Biochemist: The target is Ala-tRNA(Pro) deacylase from Burkholderiaceae: MLNTADLLDLLNTCGDPIELRTHRAVLSVDEFHALESGLVGAICKNLLIRDRNGLYLLVVPASKSVDLKALARHLESSRLSFADAVQLEAKLGTWSGALSPLALANDTEEEIALVIDTALQAEERVLFHPLDNAVTVSLTRRTLEAFCQRVGHAIRWVDVPAREP

The starting antibody Fv, numbered sequentially along each chain, is: VH: QITLKESGPTLVKPTQTLTLTCTVSGFSVADTYYHWIRQPPGKALEWLGVIMVAGKELYNAAFMSRLTITKDNSKNQVVLTMNNMDPVDTATYYCARQGDGQISLLYWGQGTLVTVSS VL: DIQMTQSPSSLSASVGDRVTITCKASQDIYILLAWYQQKPGKAPKLLIYDADILETGVPDRFSGSGYGTDFTFTISSLQPEDIATYFCQQNLGELYTFGQGTKLEIK

Structural biologist: These structures and binding effects are all model predictions, so experiments might show something different.

Biochemist: What happens with heavy Y33V/V53N plus light D28M/D52S?

Structural biologist: Predicted affinity decreases sharply. In the starting design, our template, heavy Tyr33 in CDR-H1 hydrogen-bonds to target Glu89 and the Ala85 backbone, and the heavy Val53 backbone also bonds to Glu89. Light Asp28 bonds to target Ser65, and light Asp52 forms a salt bridge with target Arg79. Removing several polar groups together may be the cost, but the mutant has no reliable pose to inspect.

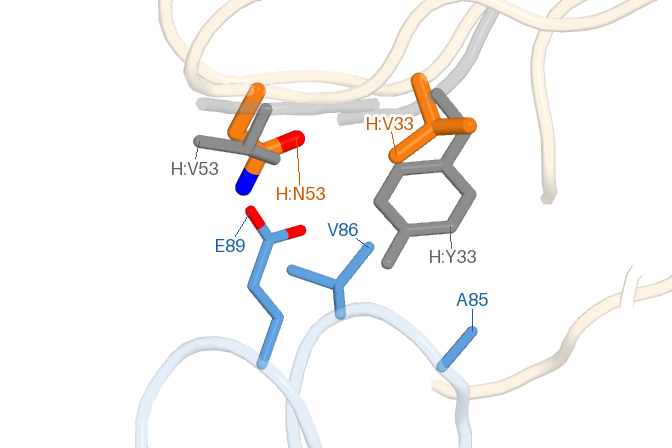
Heavy Y33V/V53N overlaid on the template's pose near target Ala85, Val86 and Glu89, with old side chains gray, new ones orange and target residues blue. Throughout, dashed lines are the polar contacts of just the one model drawn; the text counts only contacts that most of the models share.

Biochemist: And heavy M52I/A54F, in CDR-H2?

Structural biologist: The pair is predicted to impair binding severely. Heavy Met52 rests against target Trp95, and the heavy Ala54 backbone bonds to target Glu89. Branching and extra bulk might displace this loop, though the mutant's placement is uncertain.

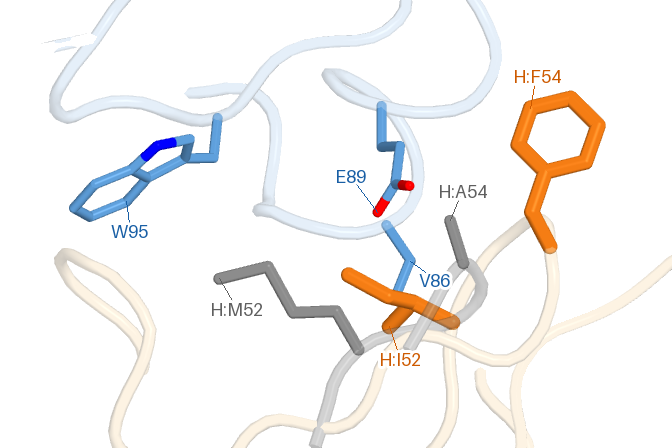
Heavy M52I/A54F with target Val86, Glu89 and Trp95.

Biochemist: How about heavy G101A with light L32H/I53Q/G93K?

Structural biologist: Predicted affinity decreases greatly, and no dependable pose emerges. In the template, the heavy Gly101 backbone bonds to target Arg50, and light Leu32 lies against target Phe82, which may suit a polar histidine poorly. Light Ile53 and Gly93 only graze the target.

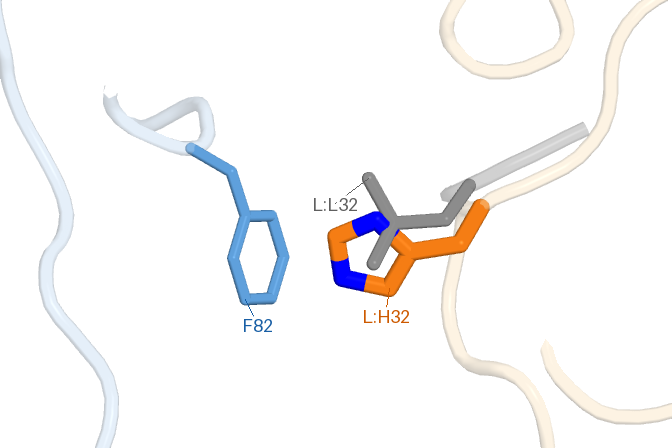
Light L32H overlaid on the template's pose beside target Phe82.

Biochemist: What does heavy Y33V/M52W/L58V with light D28E do?

Structural biologist: Predicted affinity is essentially unchanged, so the template stays. Heavy Val33 loses the tyrosine's hydrogen bonds, but heavy Trp52 spreads across target Ala85, Glu89 and Trp95. Heavy Val58 meets target Leu27 and Trp95, and the longer light Glu28 reaches a salt bridge with target Arg163. These gains plausibly offset the missing tyrosine.

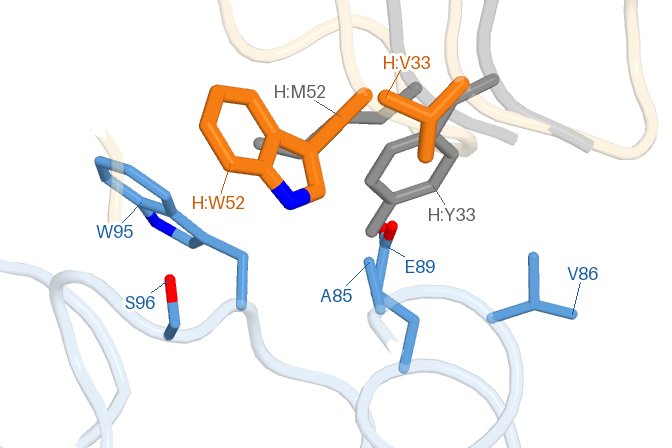
Heavy Y33V/M52W with target Ala85, Val86, Glu89 and Trp95.

Biochemist: What about heavy T32W/V53H?

Structural biologist: It is predicted to impair binding badly. Heavy Thr32 only brushes target Val86, and heavy Val53 holds target Glu89 through its backbone. The large rings may not fit there, but I have no trustworthy pose to confirm that.

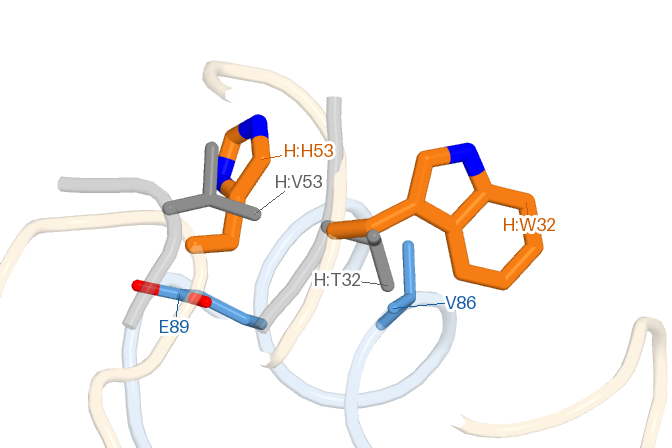
Heavy T32W/V53H with target Val86 and Glu89.

Biochemist: And light D50A/I53Y, in CDR-L2?

Structural biologist: Predicted affinity decreases steeply. Both original residues merely skim target Arg79, with light Asp50 also near target Ser81. The mutant cannot be placed reliably, and such faint contacts don't explain the loss.

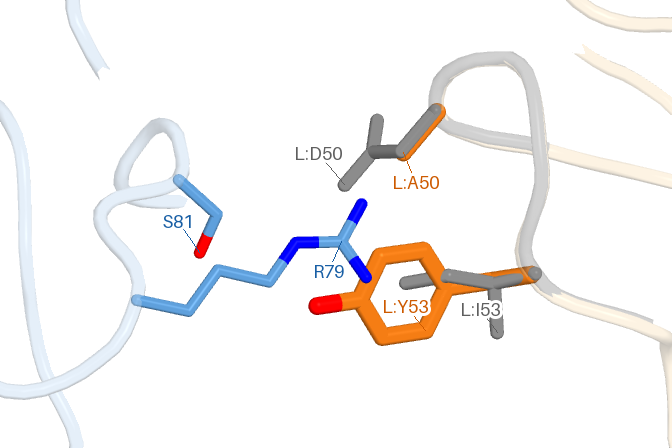
Light D50A/I53Y overlaid on the template's pose near target Arg79 and Ser81.

Biochemist: How does light Y30E/D52W fare?

Structural biologist: It is predicted to impair binding strongly, leaving the pose unresolved. Light Tyr30 in CDR-L1 nestles against target Leu47 and Phe82 and bonds to Lys45. A charged glutamate probably suits that greasy patch poorly, and tryptophan cannot replace the salt bridge from light Asp52 to target Arg79.

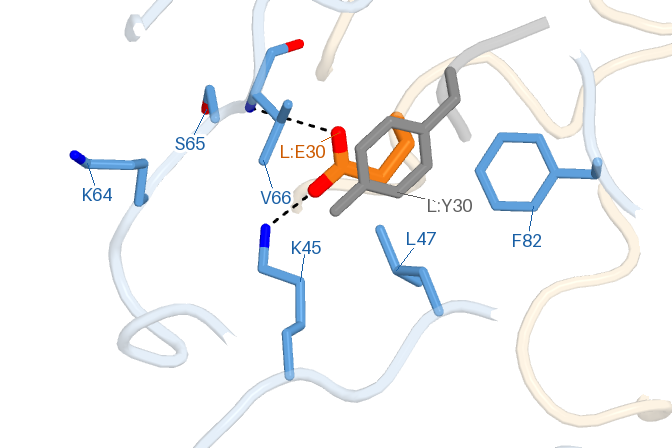
Light Y30E with target Lys45, Leu47, Val66 and Phe82.

Biochemist: What follows from heavy V53K/G101W?

Structural biologist: A large decrease in predicted affinity, with no credible pose. The original residues use their backbones to bond to target Glu89 and Arg50, respectively. Larger side chains could disturb that geometry, especially in place of glycine, which allows unusual backbone angles.

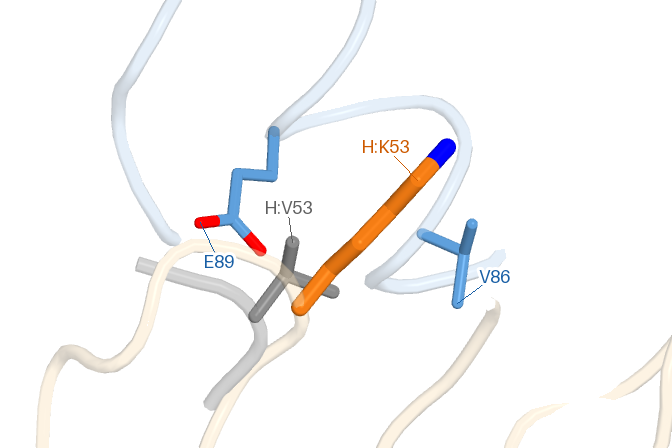
Heavy V53K with target Val86 and Glu89.

Biochemist: And heavy Q102E with light I31L?

Structural biologist: Predicted affinity increases, and this mutant becomes the template. Heavy Glu102 in CDR-H3 grazes target Asp84, as the glutamine does. Light Leu31 trades packing against target Ser81 for glancing contact with Arg79 and Leu80, while light Asp28 loses its bond to target Ser65. The contacts don't account for the gain.

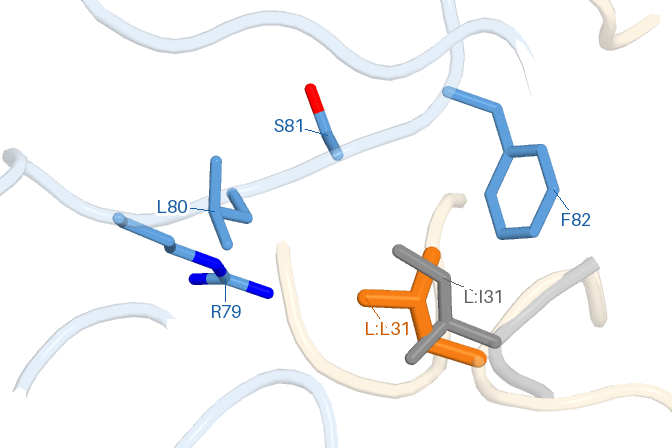
Light I31L with target Arg79, Leu80, Ser81 and Phe82.

Biochemist: What does light E94A do in CDR-L3?

Structural biologist: It is predicted to impair binding, so the glutamate stays. Light Glu94 sits against target Ala85 and hydrogen-bonds to Ser96. Alanine touches target Trp95 but has no polar side chain, so the lost bond is a likely cause. Light Tyr30 also slips off target Leu47.

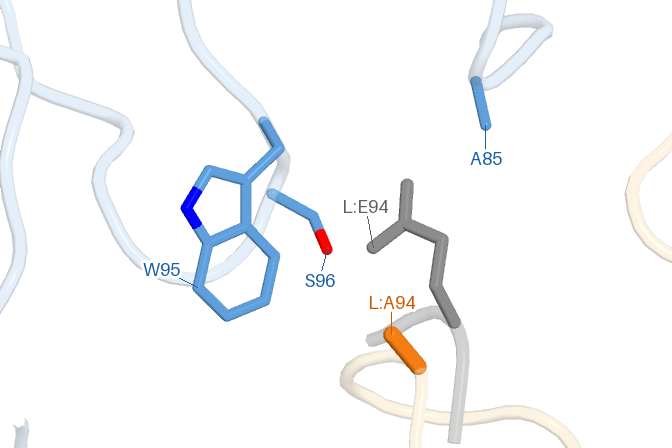
Light E94A with target Ala85, Trp95 and Ser96.

Biochemist: And heavy I103N, in CDR-H3?

Structural biologist: This edit is predicted to improve binding and joins the template. Asparagine keeps the isoleucine's contact with target Asp84 and adds a hydrogen bond to the Ala85 backbone. A small amide seems to suit this polar spot better than a hydrocarbon.

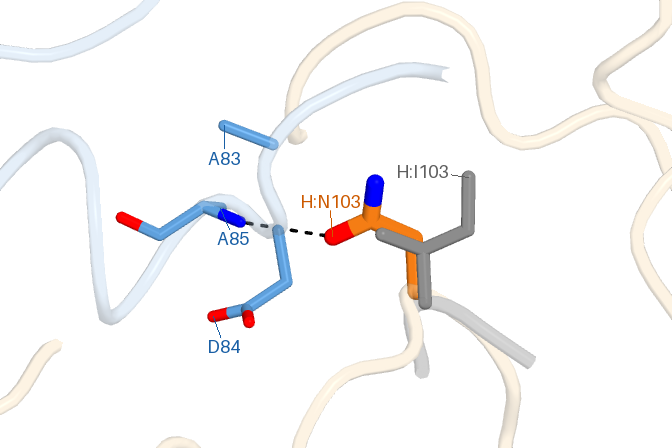
Heavy I103N with target Ala83, Asp84 and Ala85.

Biochemist: How about heavy Y34V with light L31R/L32V/D50R?

Structural biologist: Predicted affinity increases, and all four edits enter the template. Light Arg50 bonds to the backbone of target Phe82, whereas the aspartate has no lasting contact. Light Val32 still meets that phenylalanine, and light Leu92 joins it. Light Asp28 gains a salt bridge with target Arg163, while light Tyr30 leaves target Lys45 and Leu47 for Leu68. Heavy position 34 has no stable contact either way.

The new light Arg31 and Arg50 lie near target Arg79 and Arg50, respectively, where like charges should repel. The added contacts may outweigh that, but no single edit can take the credit.

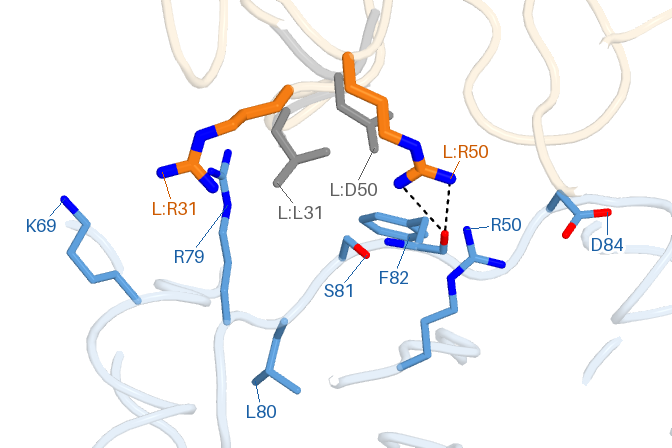
Light L31R/D50R with target Arg50, Arg79, Ser81 and Phe82.

Biochemist: What happens with heavy K56M/N103R plus light D28W/L95W?

Structural biologist: Predicted affinity decreases drastically, and the antibody is modelled in a different pose. Heavy position 56 leaves target Trp95 for Gly15 and Arg142. Heavy Arg103 pairs with target Glu110, giving up the asparagine's bond to Ala85. Neither new light tryptophan holds a contact, and the bridge to target Arg163 is gone. The new contacts apparently cannot make up for the old site.

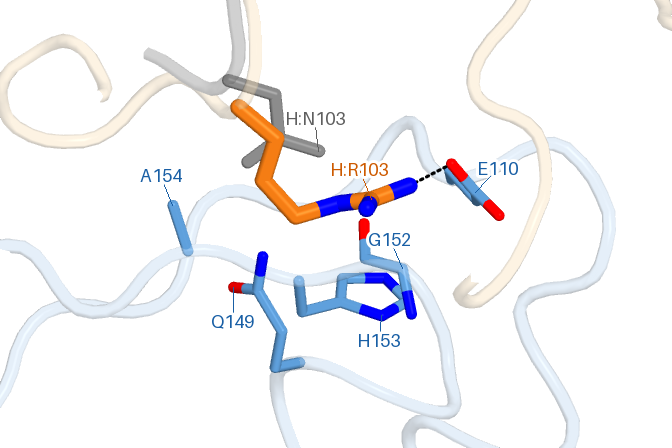
Heavy N103R, with the template overlaid on the mutant's pose, near target Glu110, Gln149, Gly152 and His153.

Biochemist: And heavy Y33F/M52I/G101N with light L95Y?

Structural biologist: Together they are predicted to impair binding severely, with no settled pose. Phenylalanine lacks the hydroxyl that lets heavy Tyr33 bond to the target. The other heavy edits may disturb packing against target Glu89 and Trp95 and the backbone bond to target Arg50. Light Leu95 has only marginal contacts to lose.

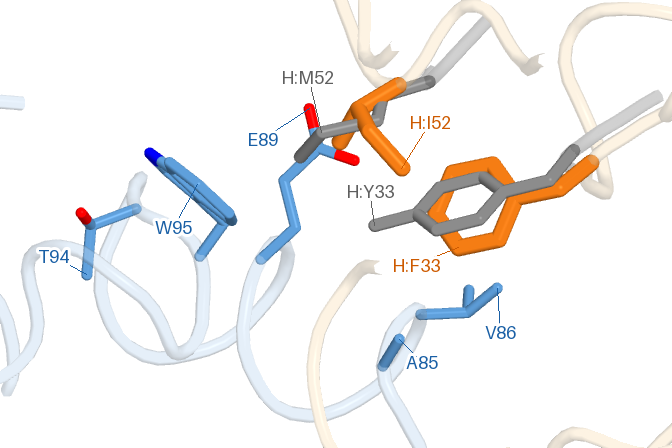
Heavy Y33F/M52I overlaid on the template's pose near target Ala85, Glu89 and Trp95.

Biochemist: What about heavy E57K?

Structural biologist: Predicted affinity stays about level, and the template is kept. Neither side chain at this CDR-H2 position engages the target steadily, which may be why reversing the charge matters little. Elsewhere, light Arg50 gains a bond to target Ser81.

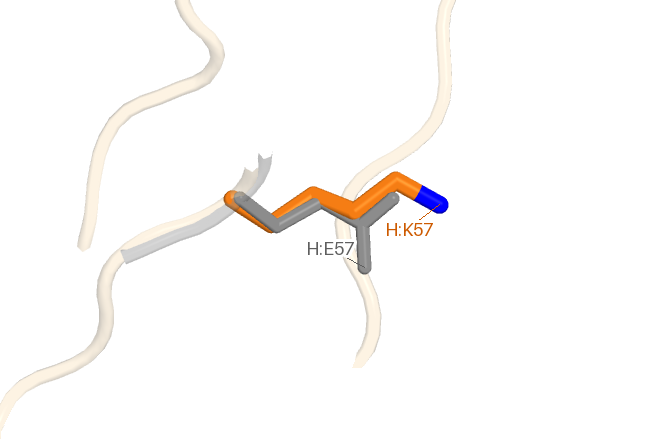
Heavy E57K, with no target residue close enough to draw.

Biochemist: And light L92V?

Structural biologist: This edit alone is predicted to impair binding greatly. Light Leu92 in CDR-L3 presses against target Phe82. Valine is shorter and branches nearer the backbone, so it may miss the ring or distort the loop, though the pose is too uncertain to tell.

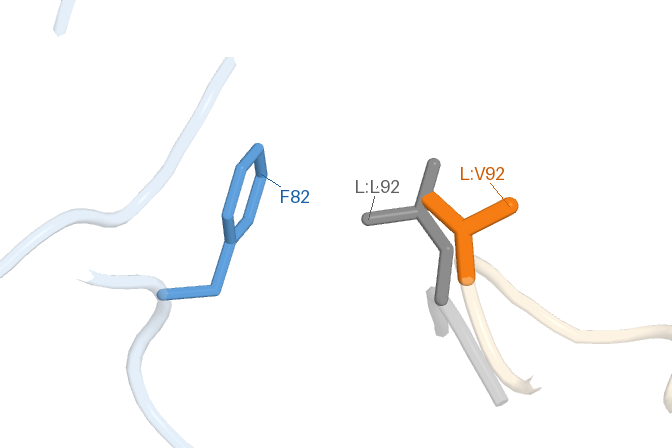
Light L92V overlaid on the template's pose beside target Phe82.

Biochemist: How does heavy Y33I with light Y30F/R50K/E94L fare?

Structural biologist: Predicted affinity decreases, so the template stands. Much of the packing survives, with light Phe30 against target Leu47, Leu68 and Phe82. However, hydrogen bonds vanish from heavy position 33 to target Ala85 and Glu89, from light 50 to target Phe82, and from light 94 to target Ser96. Light Lys50 still faces the like charge of target Arg50. A new bond from heavy Gln98 to target Asp84 seems insufficient compensation.

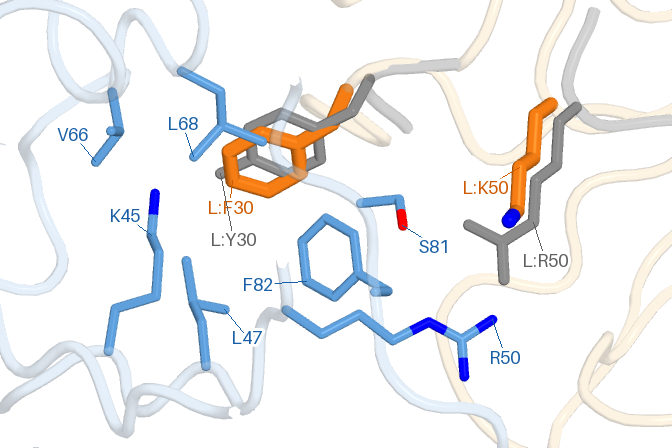
Light Y30F/R50K with target Leu47, Arg50, Leu68 and Phe82.

Biochemist: Which design ranks highest overall?

Structural biologist: The template carrying heavy Y34V/Q102E/I103N and light I31R/L32V/D50R, whose predicted affinity is far above the starting design's: VH: QITLKESGPTLVKPTQTLTLTCTVSGFSVADTYVHWIRQPPGKALEWLGVIMVAGKELYNAAFMSRLTITKDNSKNQVVLTMNNMDPVDTATYYCARQGDGENSLLYWGQGTLVTVSS VL: DIQMTQSPSSLSASVGDRVTITCKASQDIYRVLAWYQQKPGKAPKLLIYRADILETGVPDRFSGSGYGTDFTFTISSLQPEDIATYFCQQNLGELYTFGQGTKLEIK

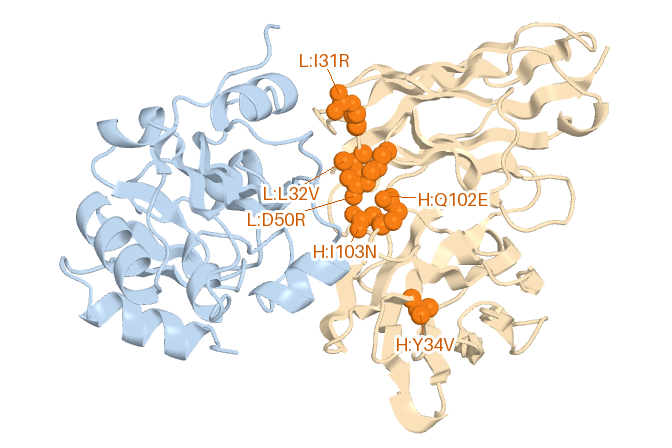
The final complex, with the target pale blue, the binder pale orange and side chains that differ from the start as orange spheres.

Biochemist: So what does this target want from a binder?

Structural biologist: The predictions favor hydrophobic packing bordered by hydrogen bonds. Target Phe82 takes an aromatic residue at light 30, an aliphatic one at light 32 and leucine at light 92. Target Trp95 is covered by the long nonpolar portions of heavy Met52, Lys56 and Leu58.

Among polar contacts, single edits support heavy Asn103 for the target Ala85 backbone and light Glu94 for target Ser96. Combined edits suggest arginine at light 50, an acid at light 28 facing target Arg163, and tyrosine at heavy 33, although other contacts can apparently cover for that tyrosine.

The predictions argue against shortening light Leu92 or exchanging those hydrogen bonds for packing alone. They also favor keeping heavy Val53, Ala54 and Gly101, whose backbones hold target Glu89 and Arg50. Every mutant altering them loses much predicted affinity, though always alongside other edits.